# Mutating an antibody Fv against a MafI family immunity protein

The target is a MafI family immunity protein: MERYVYLRSLITALLEDSPLTREEVIEDVRHLMSVGEEELAFYTMCSWLYEDALSITSSYYKRLVFAADELGTPESIRKLDELIEG

The starting design, numbered sequentially along each chain: VH: QVQLQQSGPRLVRPSQTLSLTCAISGDSVSNLIKAWSWIRQSPSRGLEWLGRTIAGSRSLDDYAVSVKSRITVNPDTSRNQFTLQLNSVTPEDTALYYCARSFFFYAFLRNYFDYWGQGTLVTVSS VL: QSALTQPASVSGSPGQSITISCTGTSSDVGRYNYVSWYQQHPDKAPKVLLYEASKRPSGVSSRFSGSKSGNTASLTISGLQAEDQADYHCSSGTSDYLWVFGGGTKLTVL

The predicted pose of the binder on its target:
Amino acid sequence: MERYVYLRSLITALLEDSPLTREEVIEDVRHLMSVGEEELAFYTMCSWLYEDALSITSSYYKRLVFAADELGTPESIRKLDELIEG
Amino acid sequence: QVQLQQSGPRLVRPSQTLSLTCAISGDSVSNLIKAWSWIRQSPSRGLEWLGRTIAGSRSLDDYAVSVKSRITVNPDTSRNQFTLQLNSVTPEDTALYYCARSFFFYAFLRNYFDYWGQGTLVTVSS
Amino acid sequence: QSALTQPASVSGSPGQSITISCTGTSSDVGRYNYVSWYQQHPDKAPKVLLYEASKRPSGVSSRFSGSKSGNTASLTISGLQAEDQADYHCSSGTSDYLWVFGGGTKLTVL
């Protein structure tokens, strides 16, 4: 599997399982992936999770950490541990 | 809480450069989903959007046609602020200047200015 | 001249509804659903009332509503109150990611 296909699949699954509610955000993330901007797509998704203060599970957070490591973008998940709901 | 605090001179001589600063608290100038704008207001022209910076994607910075040859908007990540530089000012640049935040969407123009600075009245006069 | 046309002034009595128009072109108001409205009291910065022609941000009263038809957007204020006396501005994005504003409307509550 090509690296970019793998990364797109990883981010797509995270997006589909996300608590994101704004249609415009989901559309923007998908647009960025369609033009080969996987890192920016992941950053955008994470930034909106934080902006809207959307609760996430510990399991979902661990998936975000894994994706950040695969993308080499640890900054993208900064402070997202604050969104974990017990 | 997001707050935008403006600073800069209130009197500028014609032909000089107008420089204003907008300090951000409660958000980061480098936030990838935000755009940082300058907007001015005068009795003759009302509100006028001047330009923006997107710190994560500087190639998407843009400016109003009316000022594009004279304007620069720059982020400063170390001080968490952004600046306006408007060159070669004339008395027609006299206005109340605001900084403002908006969301930025890469696919669409779905934004509005949700936080504004307090305003700085700048007079351009000899 | 402003890029978007608004009436210079409008007036109404407490309890009435009033509507402020904002007319642009097929390249801005008529092309996209990206119209926003701002309320501005004297000596204050503008405050957003509506975005995407009709959506209200959190904290904005349901007395403010909006619509768009063709090249014209409208802001309606129902149940007019003394505090609604202010300037009202419309704005629209353009296809080049630029922004234009209307000339503003002064609302007087009599």

All structures and changes in binding described here come from computation, not experiment.

## Mutant 1: VH A107->P

Q: Is predicted binding preserved, improved, or reduced following VH A107->P?

A: Reduced. In CDR-H3, A107 rests against target H31 and hydrogen-bonds through its backbone to target D28. The mutant cannot be placed reliably, but proline restricts the backbone and lacks an amide hydrogen, which may disturb this arrangement. The starting sequence remains the working design.

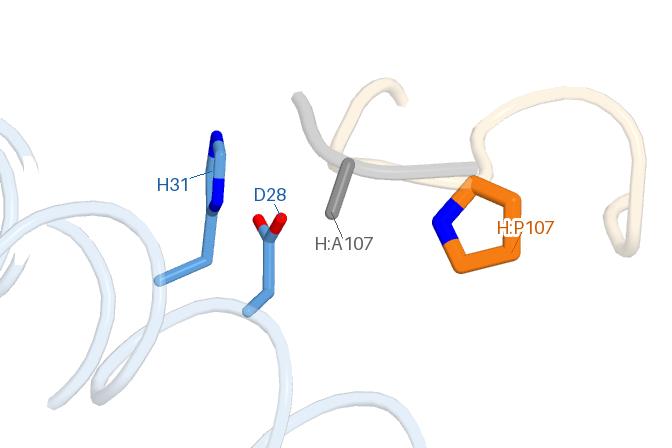
VH A107->P overlaid on the earlier design's pose, with the old side chain gray, the new one orange, and target D28 and H31 blue. The close-ups each come from a single predicted structure, whose polar contacts are dashed; a bond that most other predictions lack is treated as absent in the text.

## Mutant 2: VH A107->M

Q: Relative to the working design, is VH A107->M modelled as a tighter or a looser binder?

A: Looser, so alanine stays. Methionine's contacts are uncertain. It keeps an ordinary backbone, so its length may be the difficulty where the loop approaches target D28 and H31.

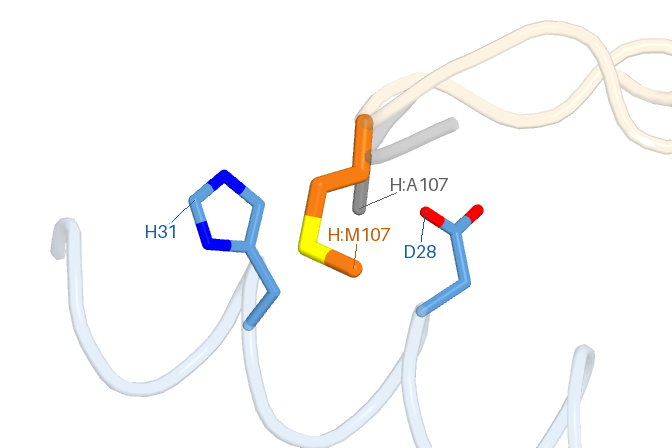
VH A107->M beside target D28 and H31.

## Mutant 3: VH I33->F

Q: Does VH I33->F weaken or strengthen the predicted grip on the target?

A: It weakens it greatly and is dropped. I33, in CDR-H1, nestles against T44, S47 and W48 on a target helix. No dependable placement emerges for phenylalanine, whose broad ring may fit this surface less well than branched isoleucine.

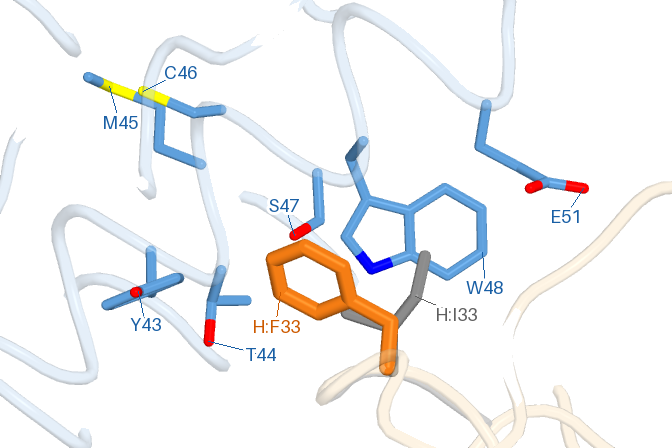
VH I33->F overlaid on the earlier design's pose, near target T44, S47 and W48.

## Mutant 4: VH A107->D

Q: Following VH A107->D, is binding expected to hold, improve, or decline?

A: Decline, so alanine is kept. The new geometry is unresolved, but aspartate would bring negative charge toward target D28, alanine's acidic hydrogen-bond partner. Together with proline and methionine, it suggests a preference for a small, neutral residue with an ordinary backbone.

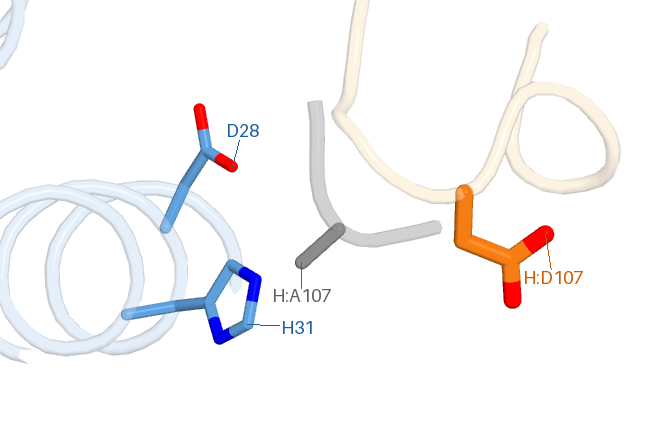
VH A107->D with target D28 and H31.

## Mutant 5: VH L32->V

Q: Is VH L32->V predicted to bind more tightly or more loosely than the working design?

A: Much more tightly, and it becomes the working design. The CDR-H1 leucine lies against target L40 and Y43, while valine in this model retains only the Y43 contact. The contacts alone do not explain the gain, though a shorter hydrophobic side chain may let the loop settle more comfortably.

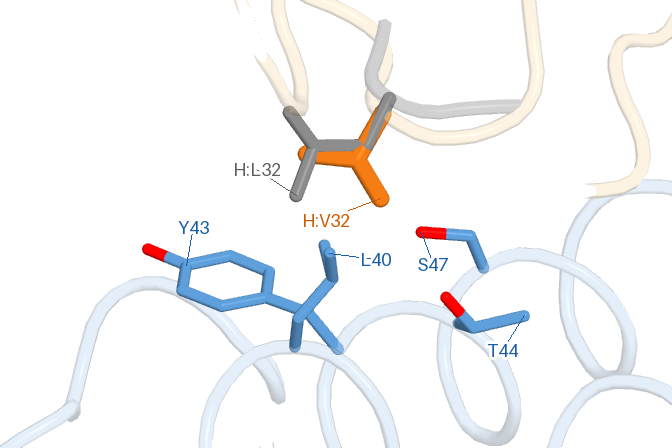
VH L32->V among target L40, Y43, T44 and S47.

## Mutant 6: VH F103->K

Q: Is the modelled grip weakened or strengthened by VH F103->K?

A: Strengthened, so K103 joins V32 in the working design. The CDR-H3 phenylalanine leans on target W48 and E51. Lysine still touches W48 and forms a salt bridge with E51, which plausibly outweighs having the positively charged target R22 nearby.

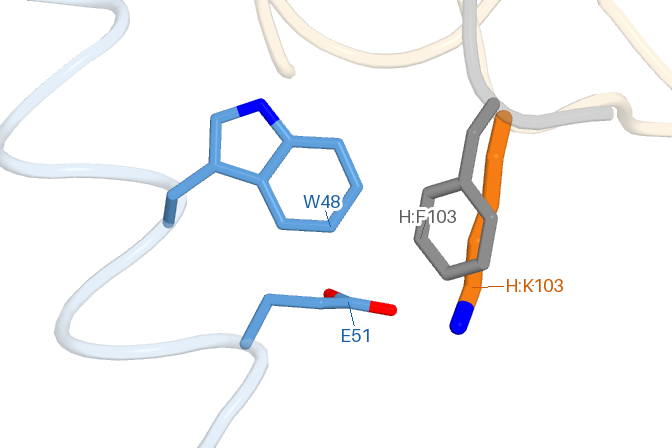
VH F103->K beside target W48 and E51.

## Mutant 7: VH Y106->F

Q: Does VH Y106->F preserve, improve, or reduce computed binding?

A: It reduces it sharply, and tyrosine stays. In CDR-H3, both residues make a backbone hydrogen bond to target D28 and sit against target D28, L32 and L40. Tyrosine's hydroxyl therefore seems to matter, although these unchanged contacts do not reveal why.

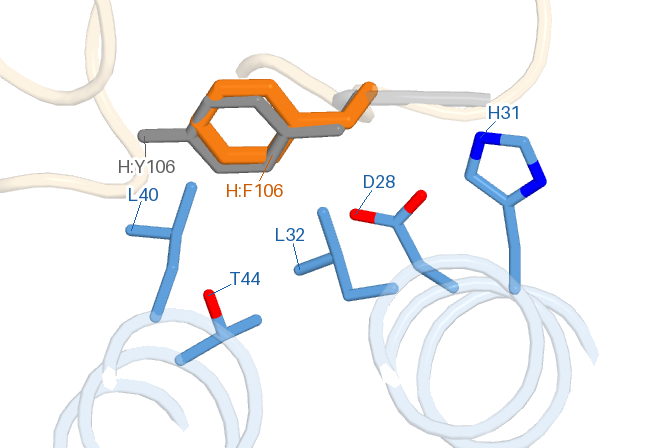
VH Y106->F with target D28, H31, L32, L40 and T44.

## Mutant 8: VH I33->V

Q: Compared with the working design, is VH I33->V a tighter or a looser binder in the prediction?

A: Far looser, so it is discarded. In the working design, I33 touches target T44, S47, W48 and E51. Valine, one carbon smaller, no longer reaches E51, and the salt bridge from VH K103 to E51 also disappears. Since phenylalanine fares badly too, isoleucine's particular size and shape appear important.

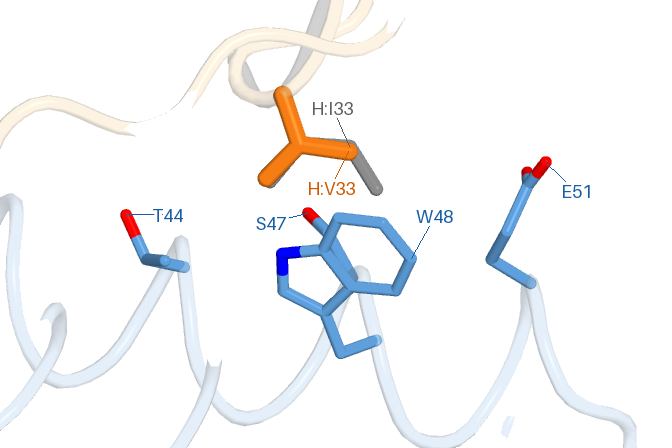
VH I33->V against target T44, S47, W48 and E51.

## Mutant 9: VH N31->H

Q: Is VH N31->H expected to weaken or strengthen the binder's hold?

A: Weaken it considerably, so asparagine remains. N31 in CDR-H1 only grazes target S47, and the mutant's binding position is uncertain. So slight a contact does not account for the loss, though the larger ring might disturb the loop.

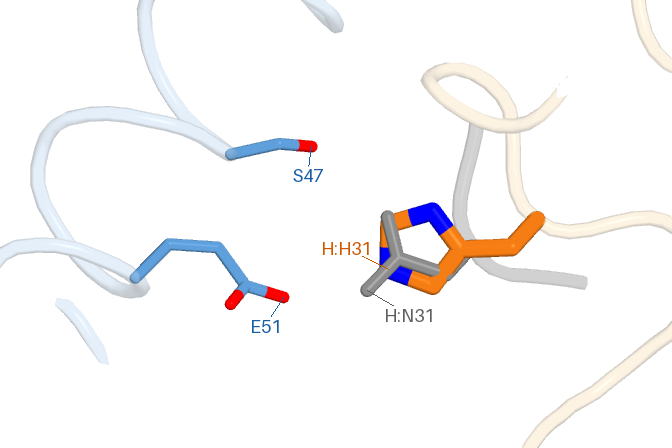
VH N31->H near target S47 and E51.

## Mutant 10: VH Y106->D

Q: Is modelled binding maintained, improved, or reduced after VH Y106->D?

A: Greatly reduced, and the mutation is set aside. No trustworthy arrangement emerges. Aspartate gives up the hydroxyl-bearing ring that covers target L32 and L40, and its charge may also be repelled by target D28.

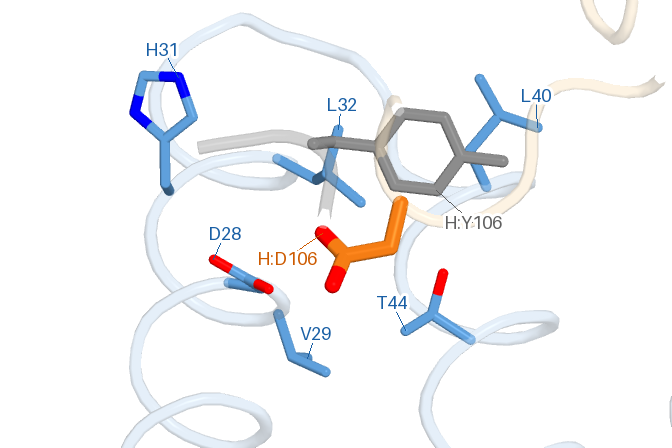
VH Y106->D among target D28, H31, L32 and L40.

## Mutant 11: VH V32->T

Q: Against the working design, is VH V32->T computed to be tighter or looser?

A: Much looser, so valine stays. As modelled in the current working design, V32 touches both target L40 and Y43. Threonine has a similar shape but swaps a methyl for a hydroxyl. Its placement is unclear, but that polarity probably suits this hydrophobic patch poorly.

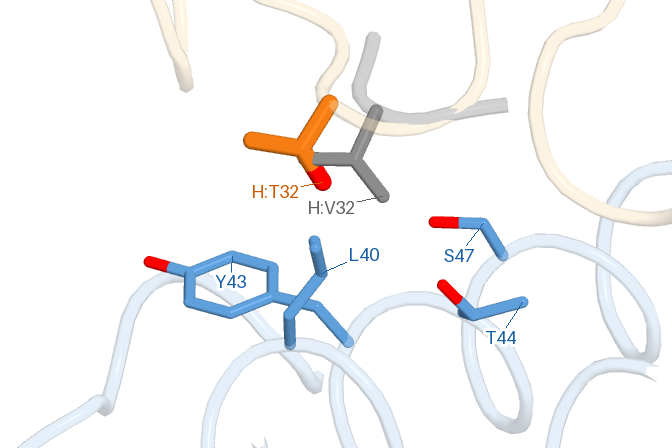
VH V32->T overlaid on the earlier design's pose, with target L40, Y43, T44 and S47.

## Mutant 12: VL K55->E

Q: Does VL K55->E weaken or strengthen the predicted hold on the target?

A: It weakens it markedly and is not kept. K55 in CDR-L2 has no consistent target contact, and the mutant cannot be positioned with confidence, so contacts offer no explanation. Replacing a positive charge with a negative one may increase long-range repulsion from this acidic target.

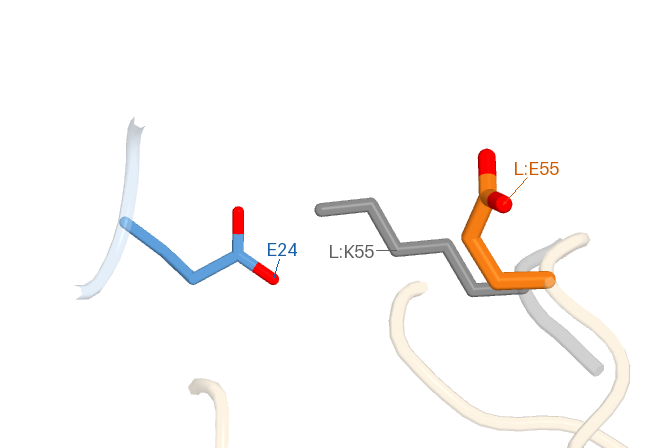
VL K55->E overlaid on the earlier design's pose, with target E24.

## Mutant 13: VH G56->D

Q: With VH G56->D, is predicted binding preserved, improved, or reduced?

A: Reduced by a wide margin, so glycine is retained. G56 in CDR-H2 just brushes target L40. Where aspartate would sit is uncertain, but it may crowd that hydrophobic residue with a charged group or prevent a bend that glycine allows.

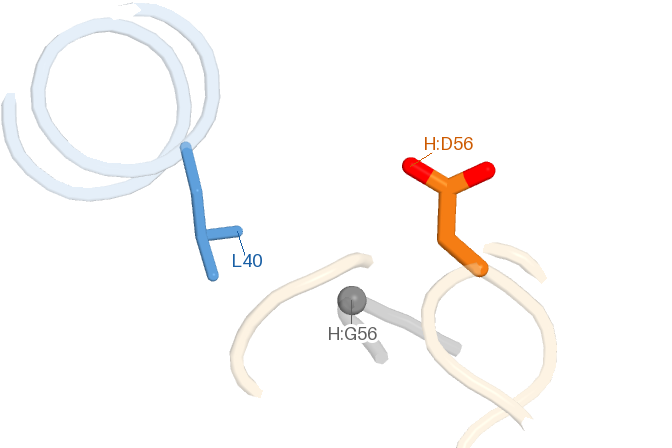
VH G56->D overlaid on the earlier design's pose, near target L40.

## Mutant 14: VH V32->F

Q: Is VH V32->F expected to be a tighter or a looser binder than the working design?

A: Far looser, and valine remains. Valine's fit against target L40 and Y43 gives way to no reliable arrangement. Leucine and phenylalanine are both larger and threonine is more polar, so the site appears to favor a compact hydrophobic residue.

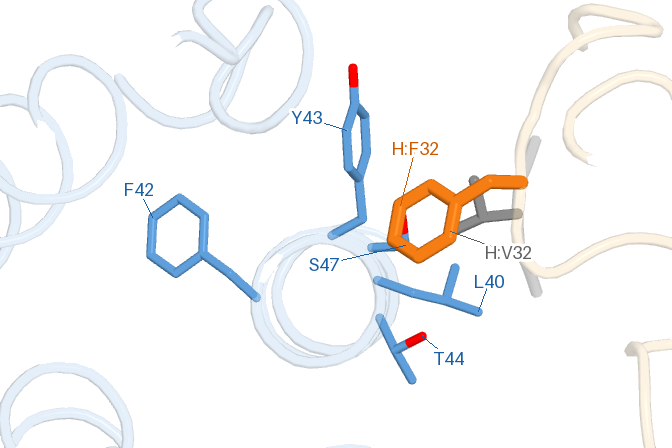
VH V32->F overlaid on the earlier design's pose, beside target L40, F42, Y43, T44 and S47.

## Mutant 15: VH K103->W

Q: Is the computed grip weakened or strengthened by VH K103->W?

A: Substantially weakened, so lysine stays. Tryptophan lies against target W48 and E51, as phenylalanine does. It removes the like-charge pairing with target R22 but forfeits the E51 salt bridge, a likely cause of the loss. Elsewhere, VH R110 gains contact with target E24, while VL E52 comes close to that same acidic residue, possibly adding repulsion.

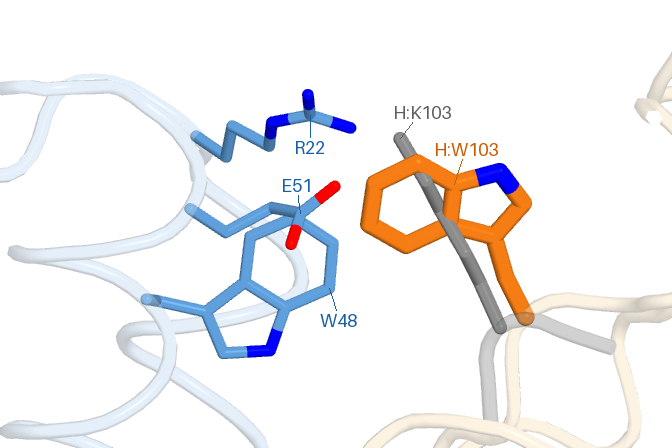
VH K103->W with target R22, W48 and E51.

## The final design

The best design carries VH L32->V and VH F103->K. It is predicted to bind far better than the starting design, with a confidently modelled interface.

Its sequence is: VH: QVQLQQSGPRLVRPSQTLSLTCAISGDSVSNVIKAWSWIRQSPSRGLEWLGRTIAGSRSLDDYAVSVKSRITVNPDTSRNQFTLQLNSVTPEDTALYYCARSKFFYAFLRNYFDYWGQGTLVTVSS VL: QSALTQPASVSGSPGQSITISCTGTSSDVGRYNYVSWYQQHPDKAPKVLLYEASKRPSGVSSRFSGSKSGNTASLTISGLQAEDQADYHCSSGTSDYLWVFGGGTKLTVL

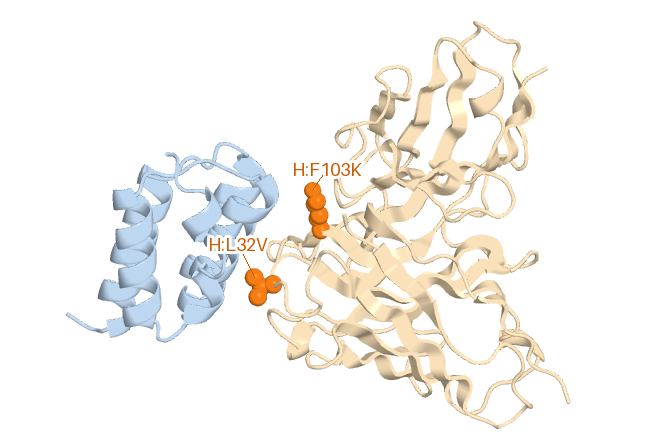
The whole final complex, with the target pale blue, the binder pale orange, and VH L32->V and F103->K as orange spheres.

## What this target wants from a binder

The predictions favor an interface carried by CDR-H1 and CDR-H3. In CDR-H1, they prefer compact, hydrophobic valine at VH 32 against target L40 and Y43, and isoleucine at VH 33 against target T44, S47, W48 and E51. In CDR-H3, they prefer lysine to an aromatic ring at VH 103, with tyrosine at VH 106 and alanine at VH 107, whose backbones both hydrogen-bond to target D28.

Positive side chains meet the target's acids: VH K34 and K103 pair with target E51, and VH R110 with target E27. The ring of VH F105 covers target E24, V25, D28 and W48. No mutant tests VH K34, F105 or R110, so their value is inferred from contacts alone.

The predictions disfavor extra bulk at VH 32, 33 and 107, proline at VH 107, polarity at VH 32, and new acidic residues at VH 56, 106 and 107 or VL 55. Even modest changes, such as trimming VH I33, removing the hydroxyl of VH Y106 or replacing the peripheral VH N31 with histidine, carry a large predicted cost.